# Mutating a minibinder against a Burkholderiaceae MarR family regulator

The target was a MarR family transcriptional regulator from Burkholderiaceae, possibly a single domain of the full protein.

Target sequence: MDDFFSARTGHRVSETQQDSFHTMPVSELSAKQQMVMDCFDSPETLLAREDISARTNLKLSSVCGRARELLDAERLAKRGTRKCTATGKSQELLGLPVA

Starting binder, 63 residues: PPLSEEDREEIKRLLERLPPEGGELKELIEIWLRAAEEGEIDVSRESVSFKLRMLRKRIEEAQ

Backbone model:
Amino acid sequence: MDDFFSARTGHRVSETQQDSFHTMPVSELSAKQQMVMDCFDSPETLLAREDISARTNLKLSSVCGRARELLDAERLAKRGTRKCTATGKSQELLGLPVA
Amino acid sequence: PPLSEEDREEIKRLLERLPPEGGELKELIEIWLRAAEEGEIDVSRESVSFKLRMLRKRIEEAQ
């Protein structure tokens, strides 16, 4: 609510701000989204959702939701798989988008 | 294992140095600290190292 009104500053720049508003969310990232993004400190970092949950102490369900949002926003990308030796299941790896 | 007193104090010092924009992050880490002190979560060396690294990076970026 208040963030809505605090973004309004000058006259006649609202049209330009609207264009920027459409390309950027009203807020950049939530605290949980930021914490997830902070796990990826280099282009080479690849982590499963379980790895992110262990580092952040966020519940796995919370990590999954934030990862979905970040994948949809193209802030993260699916960049491979890793086989969990304990379960035999493939774990999807996330990383920073690279060209 | 429980969060060491040394790490707890360091995290608290770093939280006080966060820029005003870090208020949501500060709240989240404070909740985490309380849960760790009360034994409600498992605290690993990796998790502590991550919190320290994250906080230091945020403070450095604000300078």

The site spanned two helical stretches of the target, one carrying A31, K32, M35, D38 and C39, the other R55 and T56, along with loop residues such as D41 and N57. The minibinder faced it with its second and third helices and the loop between them.

Every structure and binding effect described here was computed, and none was measured. Each trial was built on the incumbent, the best design up to that point, and compared with it.

## Trial 1: E24->V

Binder E24, in helix 2, only grazed target S30 and A31. Valine in its place was predicted to weaken binding severely, and the complex could not be modelled with confidence. Such light contacts did not explain a loss of this size.

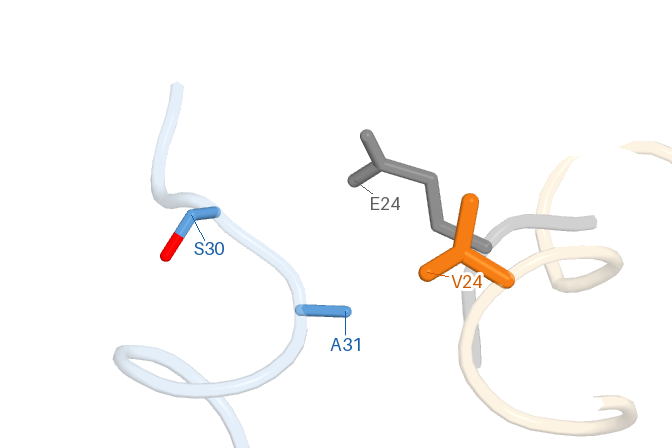
E24->V beside target S30 and A31, with the old side chain gray, the new one orange and target residues blue. The close-ups each come from a single predicted structure, whose polar contacts are dashed; the discussion ignores those that don't recur across predictions.

## Trial 2: F50->W

Binder F50, in helix 3, lay against target M35, D38, C39, R55 and T56, bridging both helical stretches. The tryptophan variant scored far below the incumbent and had no reliable placement. Its double ring was probably too large for the space between them.

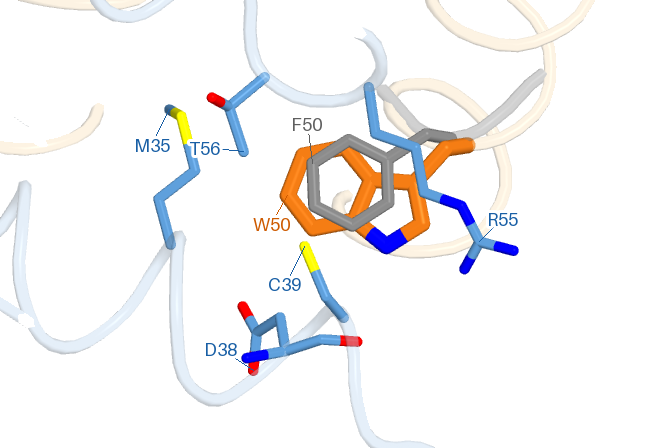
F50->W among target M35, D38, C39, R55 and T56.

## Trial 3: E24->Q/K51->R

Binder E24 brushed target S30 and A31, while K51, in helix 3, hydrogen-bonded to target N57 and the backbone of R55 and T56. The pair was predicted to diminish binding sharply, leaving the binding mode uncertain. Arginine's broad tip may have fitted poorly where lysine's compact amine sat, but the two mutations could not be separated.

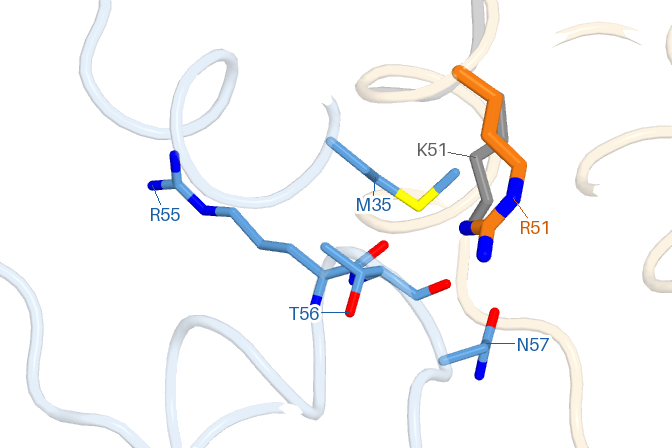
K51->R near target M35, R55, T56 and N57.

## Trial 4: I31->E

Binder I31, in helix 2, had no lasting contact with the target. With glutamate there, the design scored level with the incumbent, which stayed. The new side chain only skimmed target M1, so it probably lay too far outside the site for its charge to matter.

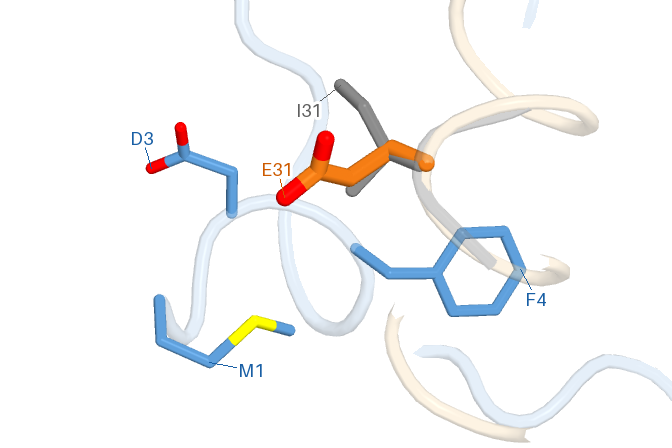
I31->E with target M1, D3 and F4.

## Trial 5: F50->A

This mutation removed the binder ring that rested on target M35, D38, C39, R55 and T56. Predicted binding weakened drastically, and no dependable complex emerged. A methyl group presumably left most of that surface uncovered.

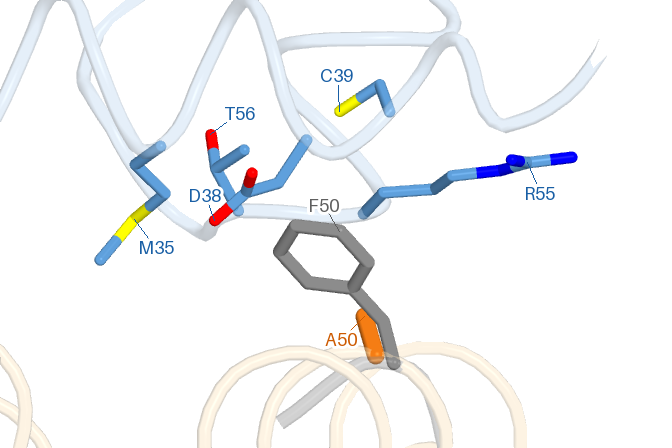
F50->A facing target M35, D38, C39, R55 and T56.

## Trial 6: F50->L/R58->K

Binder F50 sat between the target's helical stretches, and R58, further along helix 3, formed a salt bridge with target D38. Although both swaps were conservative, the variant scored far below the incumbent and could not be placed reliably. Leucine may have been a poor substitute for a flat ring, though the shorter lysine could also have contributed.

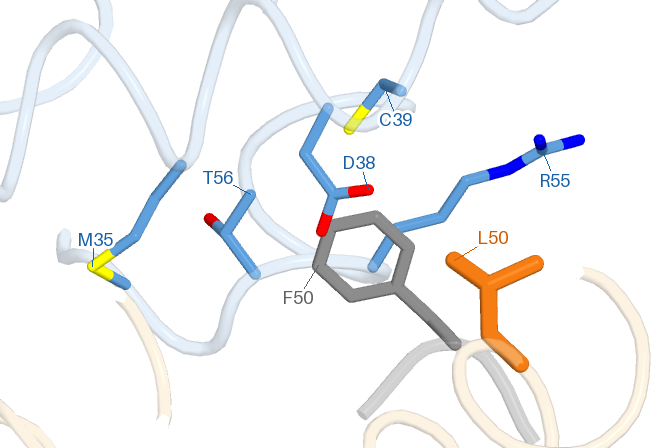
F50->L amid target M35, D38, C39, R55 and T56.

## Trial 7: S47->D/K51->Y

Binder S47 and K51, a turn apart in helix 3, both hydrogen-bonded to target N57 and the R55 backbone, and K51 also reached the T56 backbone. Replacing them was predicted to weaken binding greatly, with no trustworthy arrangement of the chains. Backbone carbonyls need donors, which aspartate's side chain cannot supply, and tyrosine is much bulkier than lysine. Either could have been responsible.

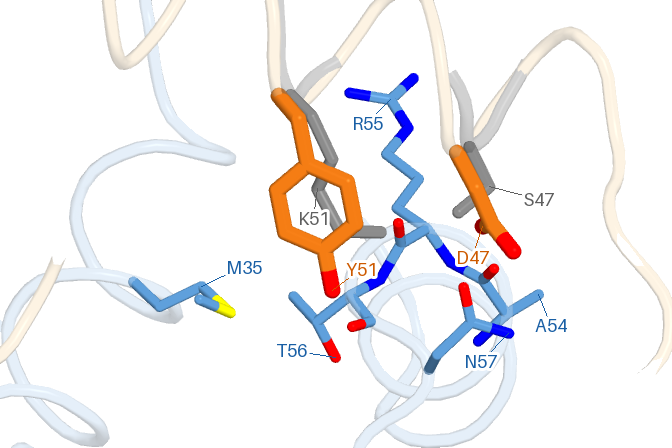
S47->D/K51->Y alongside target A54, R55, T56 and N57.

## Trial 8: D42->L/F50->Y

Binder loop residue D42 made a backbone hydrogen bond with target N57, and F50 covered the patch around target M35 and C39. The double mutant fell far below the incumbent, its position unresolved. A backbone bond can in principle survive a side-chain swap, so burying tyrosine's hydroxyl was a plausible cause, although an effect of leucine on the loop remained possible.

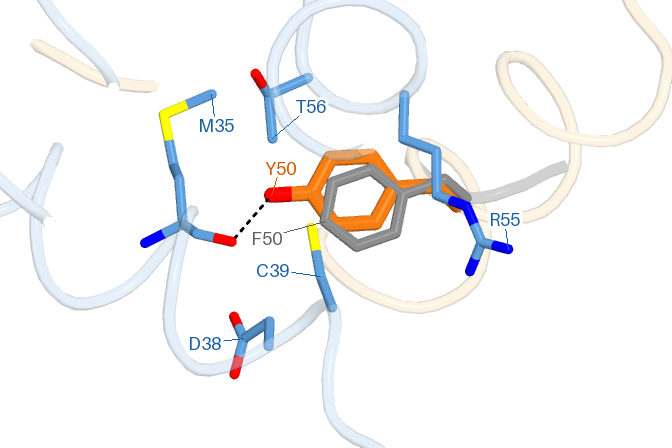
F50->Y against target M35, D38, C39, R55 and T56.

## Trial 9: G22->L/E61->A

Neither binder G22, in the loop before helix 2, nor E61, near the end of helix 3, touched the target consistently. Together the mutations were predicted to boost binding substantially, and both were carried forward.

L22 made glancing contact with target Q34, and A61 made no stable contact. Elsewhere, binder L25 settled against target A31 and binder K57 formed a salt bridge with target D38. The benefit may have been indirect, from a reshaped loop or less negative charge near an acidic patch, and neither mutation could be credited alone.

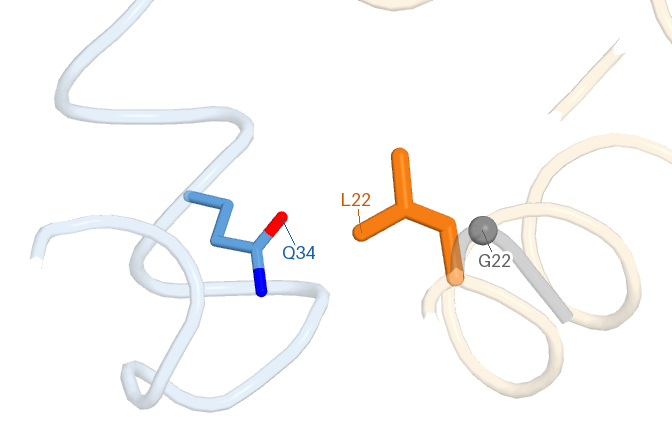
G22->L next to target Q34.

## Trial 10: E46->Q

Binder E46, in helix 3, formed a salt bridge with target R55. Neutralizing it left predicted binding essentially unchanged, and the incumbent was retained. Q46 still lay along R55, suggesting that a side chain of the same length could make up for the lost charge pairing.

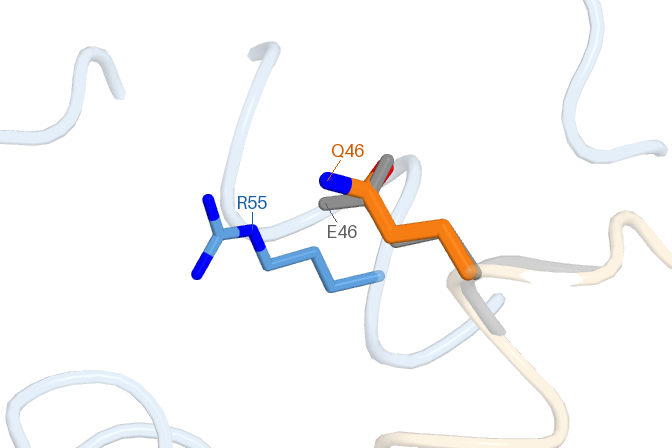
E46->Q beside target R55.

## Trial 11: L28->R

Binder L28, in helix 2, nestled against target A31, K32 and M35. Arginine was predicted to diminish binding heavily and yielded no credible complex. It probably forced a charge into a largely nonpolar contact, close to the like charge of target K32.

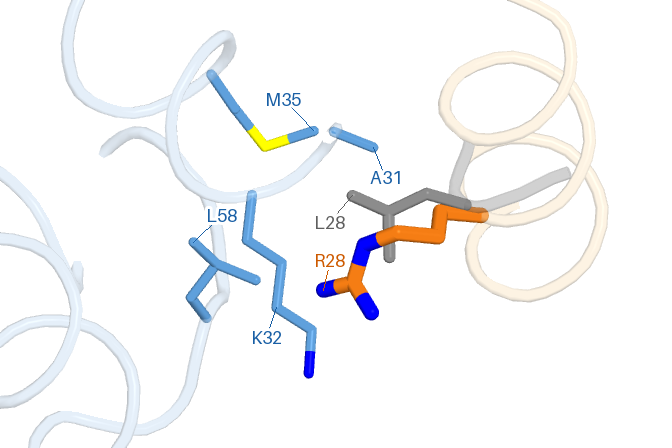
L28->R near target A31, K32, M35 and L58.

## Trial 12: I41->Y/R58->V

Binder I41, in the loop, leaned on target N57, while binder R58 paired with target D38. This variant scored far below the incumbent and could not be positioned with any certainty. Valine offered D38 no polar partner, and tyrosine may have crowded N57; their shares of the loss were unknown.

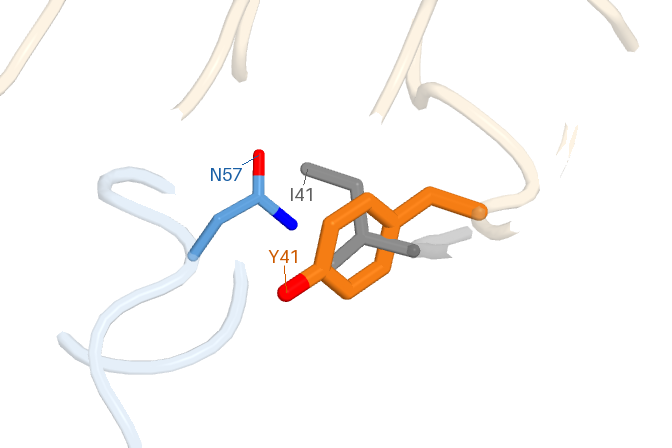
I41->Y by target N57.

## Trial 13: R58->H

Here binder R58, the salt-bridge partner of target D38, was changed alone. Histidine was predicted to strengthen binding and became part of the incumbent.

H58 hydrogen-bonded to D38 and rested against both it and target Q34. The compact ring apparently kept a polar link while fitting the helix surface more closely. The gain came even though binder K51 lost its hydrogen bond to target N57 and its packing against T56.

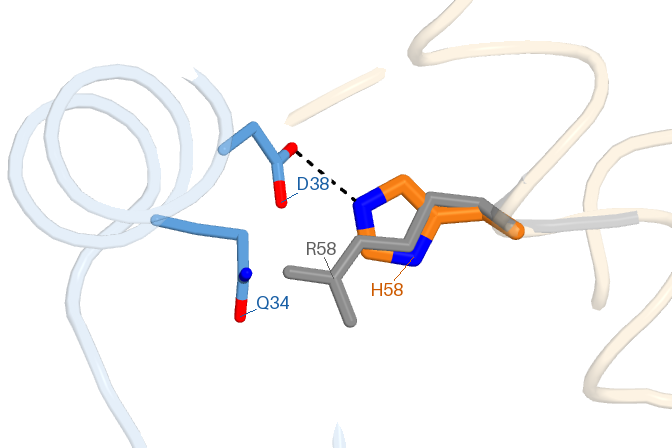
R58->H with target Q34 and D38.

## Trial 14: K12->R/I31->E

Binder K12, in helix 1, and I31, in helix 2, both lacked persistent target contacts. The variant scored about even with the incumbent and was not kept. Neither new residue engaged the target. Binder E46 gained packing with target R55, and binder K51 with target M35, while the salt bridge from binder K57 to target D38 disappeared, with no evident net effect.

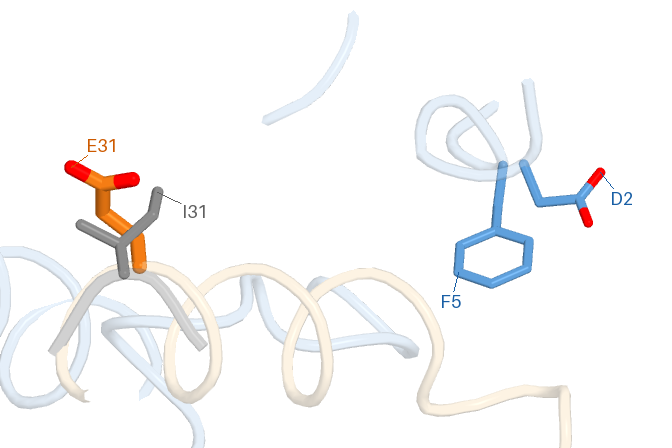
I31->E with target D2 and F5.

## Trial 15: K51->S

By now, binder K51 hydrogen-bonded only to the backbone of target T56. Shortening it to serine was predicted to weaken binding. S51 lost touch with the target and the binder shifted. Binder L25 gained contact with target M35, but binder W32 and S47 lost their hydrogen bonds to target N57, and S47 also released the R55 backbone. Lysine's reach probably helped hold this polar network in register.

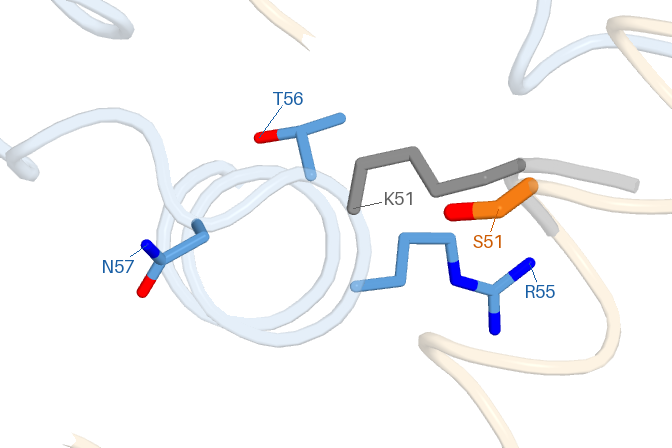
K51->S opposite target R55, T56 and N57.

## Trial 16: L28->Y

Binder L28 still sat against target A31, K32 and M35. Tyrosine put the design far below the incumbent. Y28 touched K32 and M35 but not A31, while binder F50 lost M35 and binder K51 traded the target's T56 backbone for N57. Binder L25 picked up M35, yet the larger ring appeared to have disturbed the packing around that methionine.

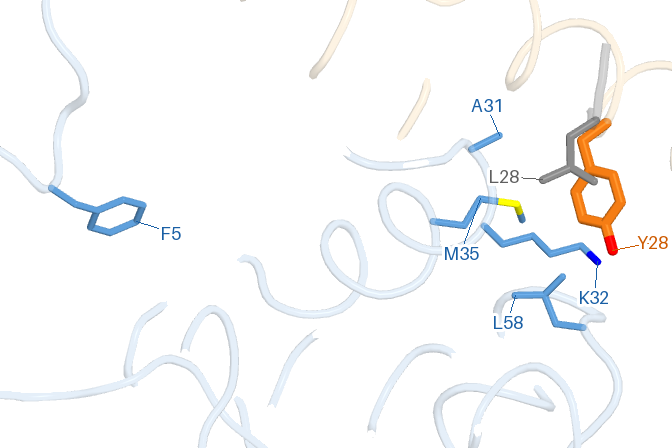
L28->Y among target F5, A31, K32, M35 and L58.

## Trial 17: E24->G/S47->N

Binder E24 grazed target A31, and S47 hydrogen-bonded to target N57 and the R55 backbone. The combination was predicted to boost binding, and both mutations were adopted.

G24 stayed marginal. N47 kept serine's bonds, added one to the backbone of target A54 and lay against N57. Binder L25 and K51 gained contact with target M35, and binder E46 with target R55, while the bridge from binder K57 to target D38 was lost. The longer amide offered a likely explanation, but it was never tested without the glycine.

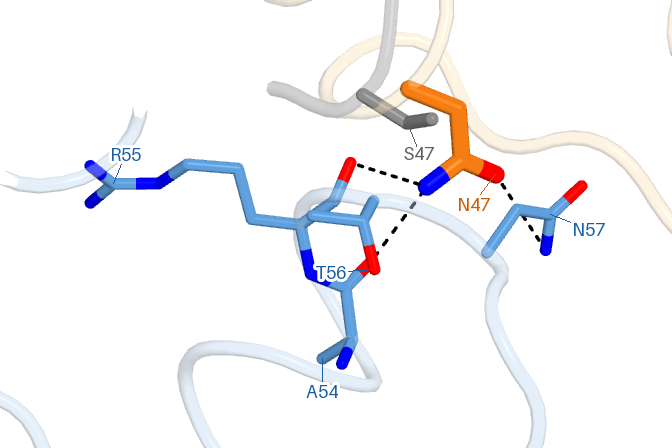
S47->N beside target A54, R55, T56 and N57.

## Trial 18: L25->P/E46->D

Binder L25, in helix 2, touched target M35, and E46 lay along target R55 in a salt bridge. A steep drop in predicted binding followed. The binder shifted, P25 met target A31 and Q34 instead, and D46 made no lasting contact. Binder N47 lost its bonds to the target's A54 and R55 backbone, and binder K51 left M35 for R55 and N57. Proline may have distorted the helix, aspartate may have been too short, or both.

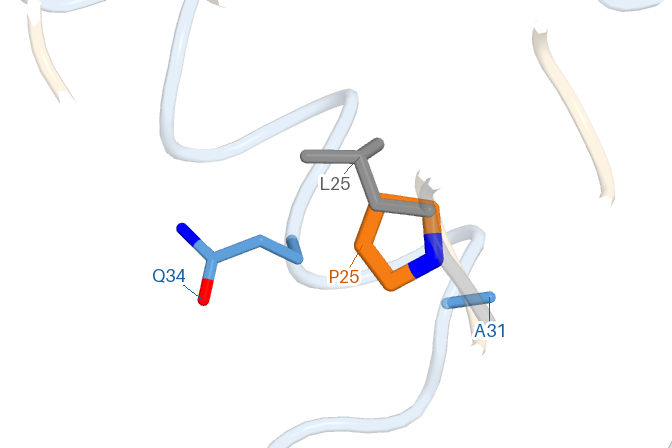
L25->P near target A31 and Q34.

## Trial 19: I41->T

Binder I41 now touched target N57 only lightly. The threonine variant scored below the incumbent and was dropped. T41 hydrogen-bonded to N57 and the backbone of target F5, while binder W32 and D42 reached target F4 and A7, respectively. However, binder N47 lost its bond to the target's R55 backbone. The new contacts with the possibly flexible N-terminus may have been worth less than that bond.

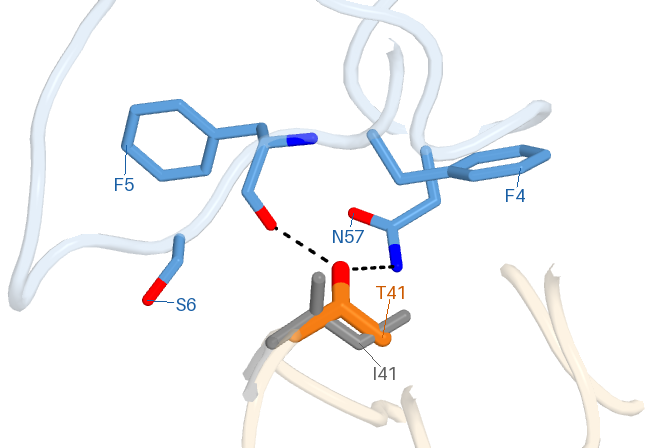
I41->T with target F4, F5, S6 and N57.

## The final design

The best design came from trial 17 and carried G22->L/E24->G/S47->N/R58->H/E61->A. It scored far above the start, and its interface was modelled with confidence.

Final binder: PPLSEEDREEIKRLLERLPPELGGLKELIEIWLRAAEEGEIDVSRENVSFKLRMLRKHIEAAQ

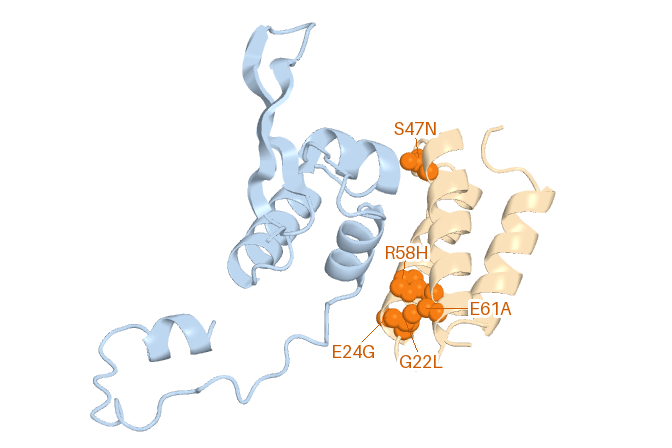
The final complex, with the target pale blue, the binder pale orange and side chains that differ from the start as orange spheres.

## What this target wants from a binder

The predictions favored a nonpolar core around target M35, formed by binder L25, L28, I29, F50 and M54. Position 50 called for phenylalanine: tryptophan and alanine each scored far lower, as did pairs containing leucine or tyrosine. Position 28 preferred leucine to a charged or bulky aromatic side chain.

Beside that core, they favored hydrogen bonds to target N57 and the A54 to T56 backbone, supplied by binder W32, D42, N47 and K51. Asparagine at 47 and the long lysine at 51 suited this edge. Serine at 51 and threonine at 41 each disrupted it, and extra bonds to the target's N-terminus did not compensate.

Salt bridges appeared negotiable. Histidine at binder position 58 outscored arginine against target D38, and glutamine at 46 matched glutamate against target R55. At the periphery, the predictions supported keeping L22 with A61 and G24 with N47, since each was tested only as a pair. They argued against valine at 24 and against combining proline at 25 with aspartate at 46.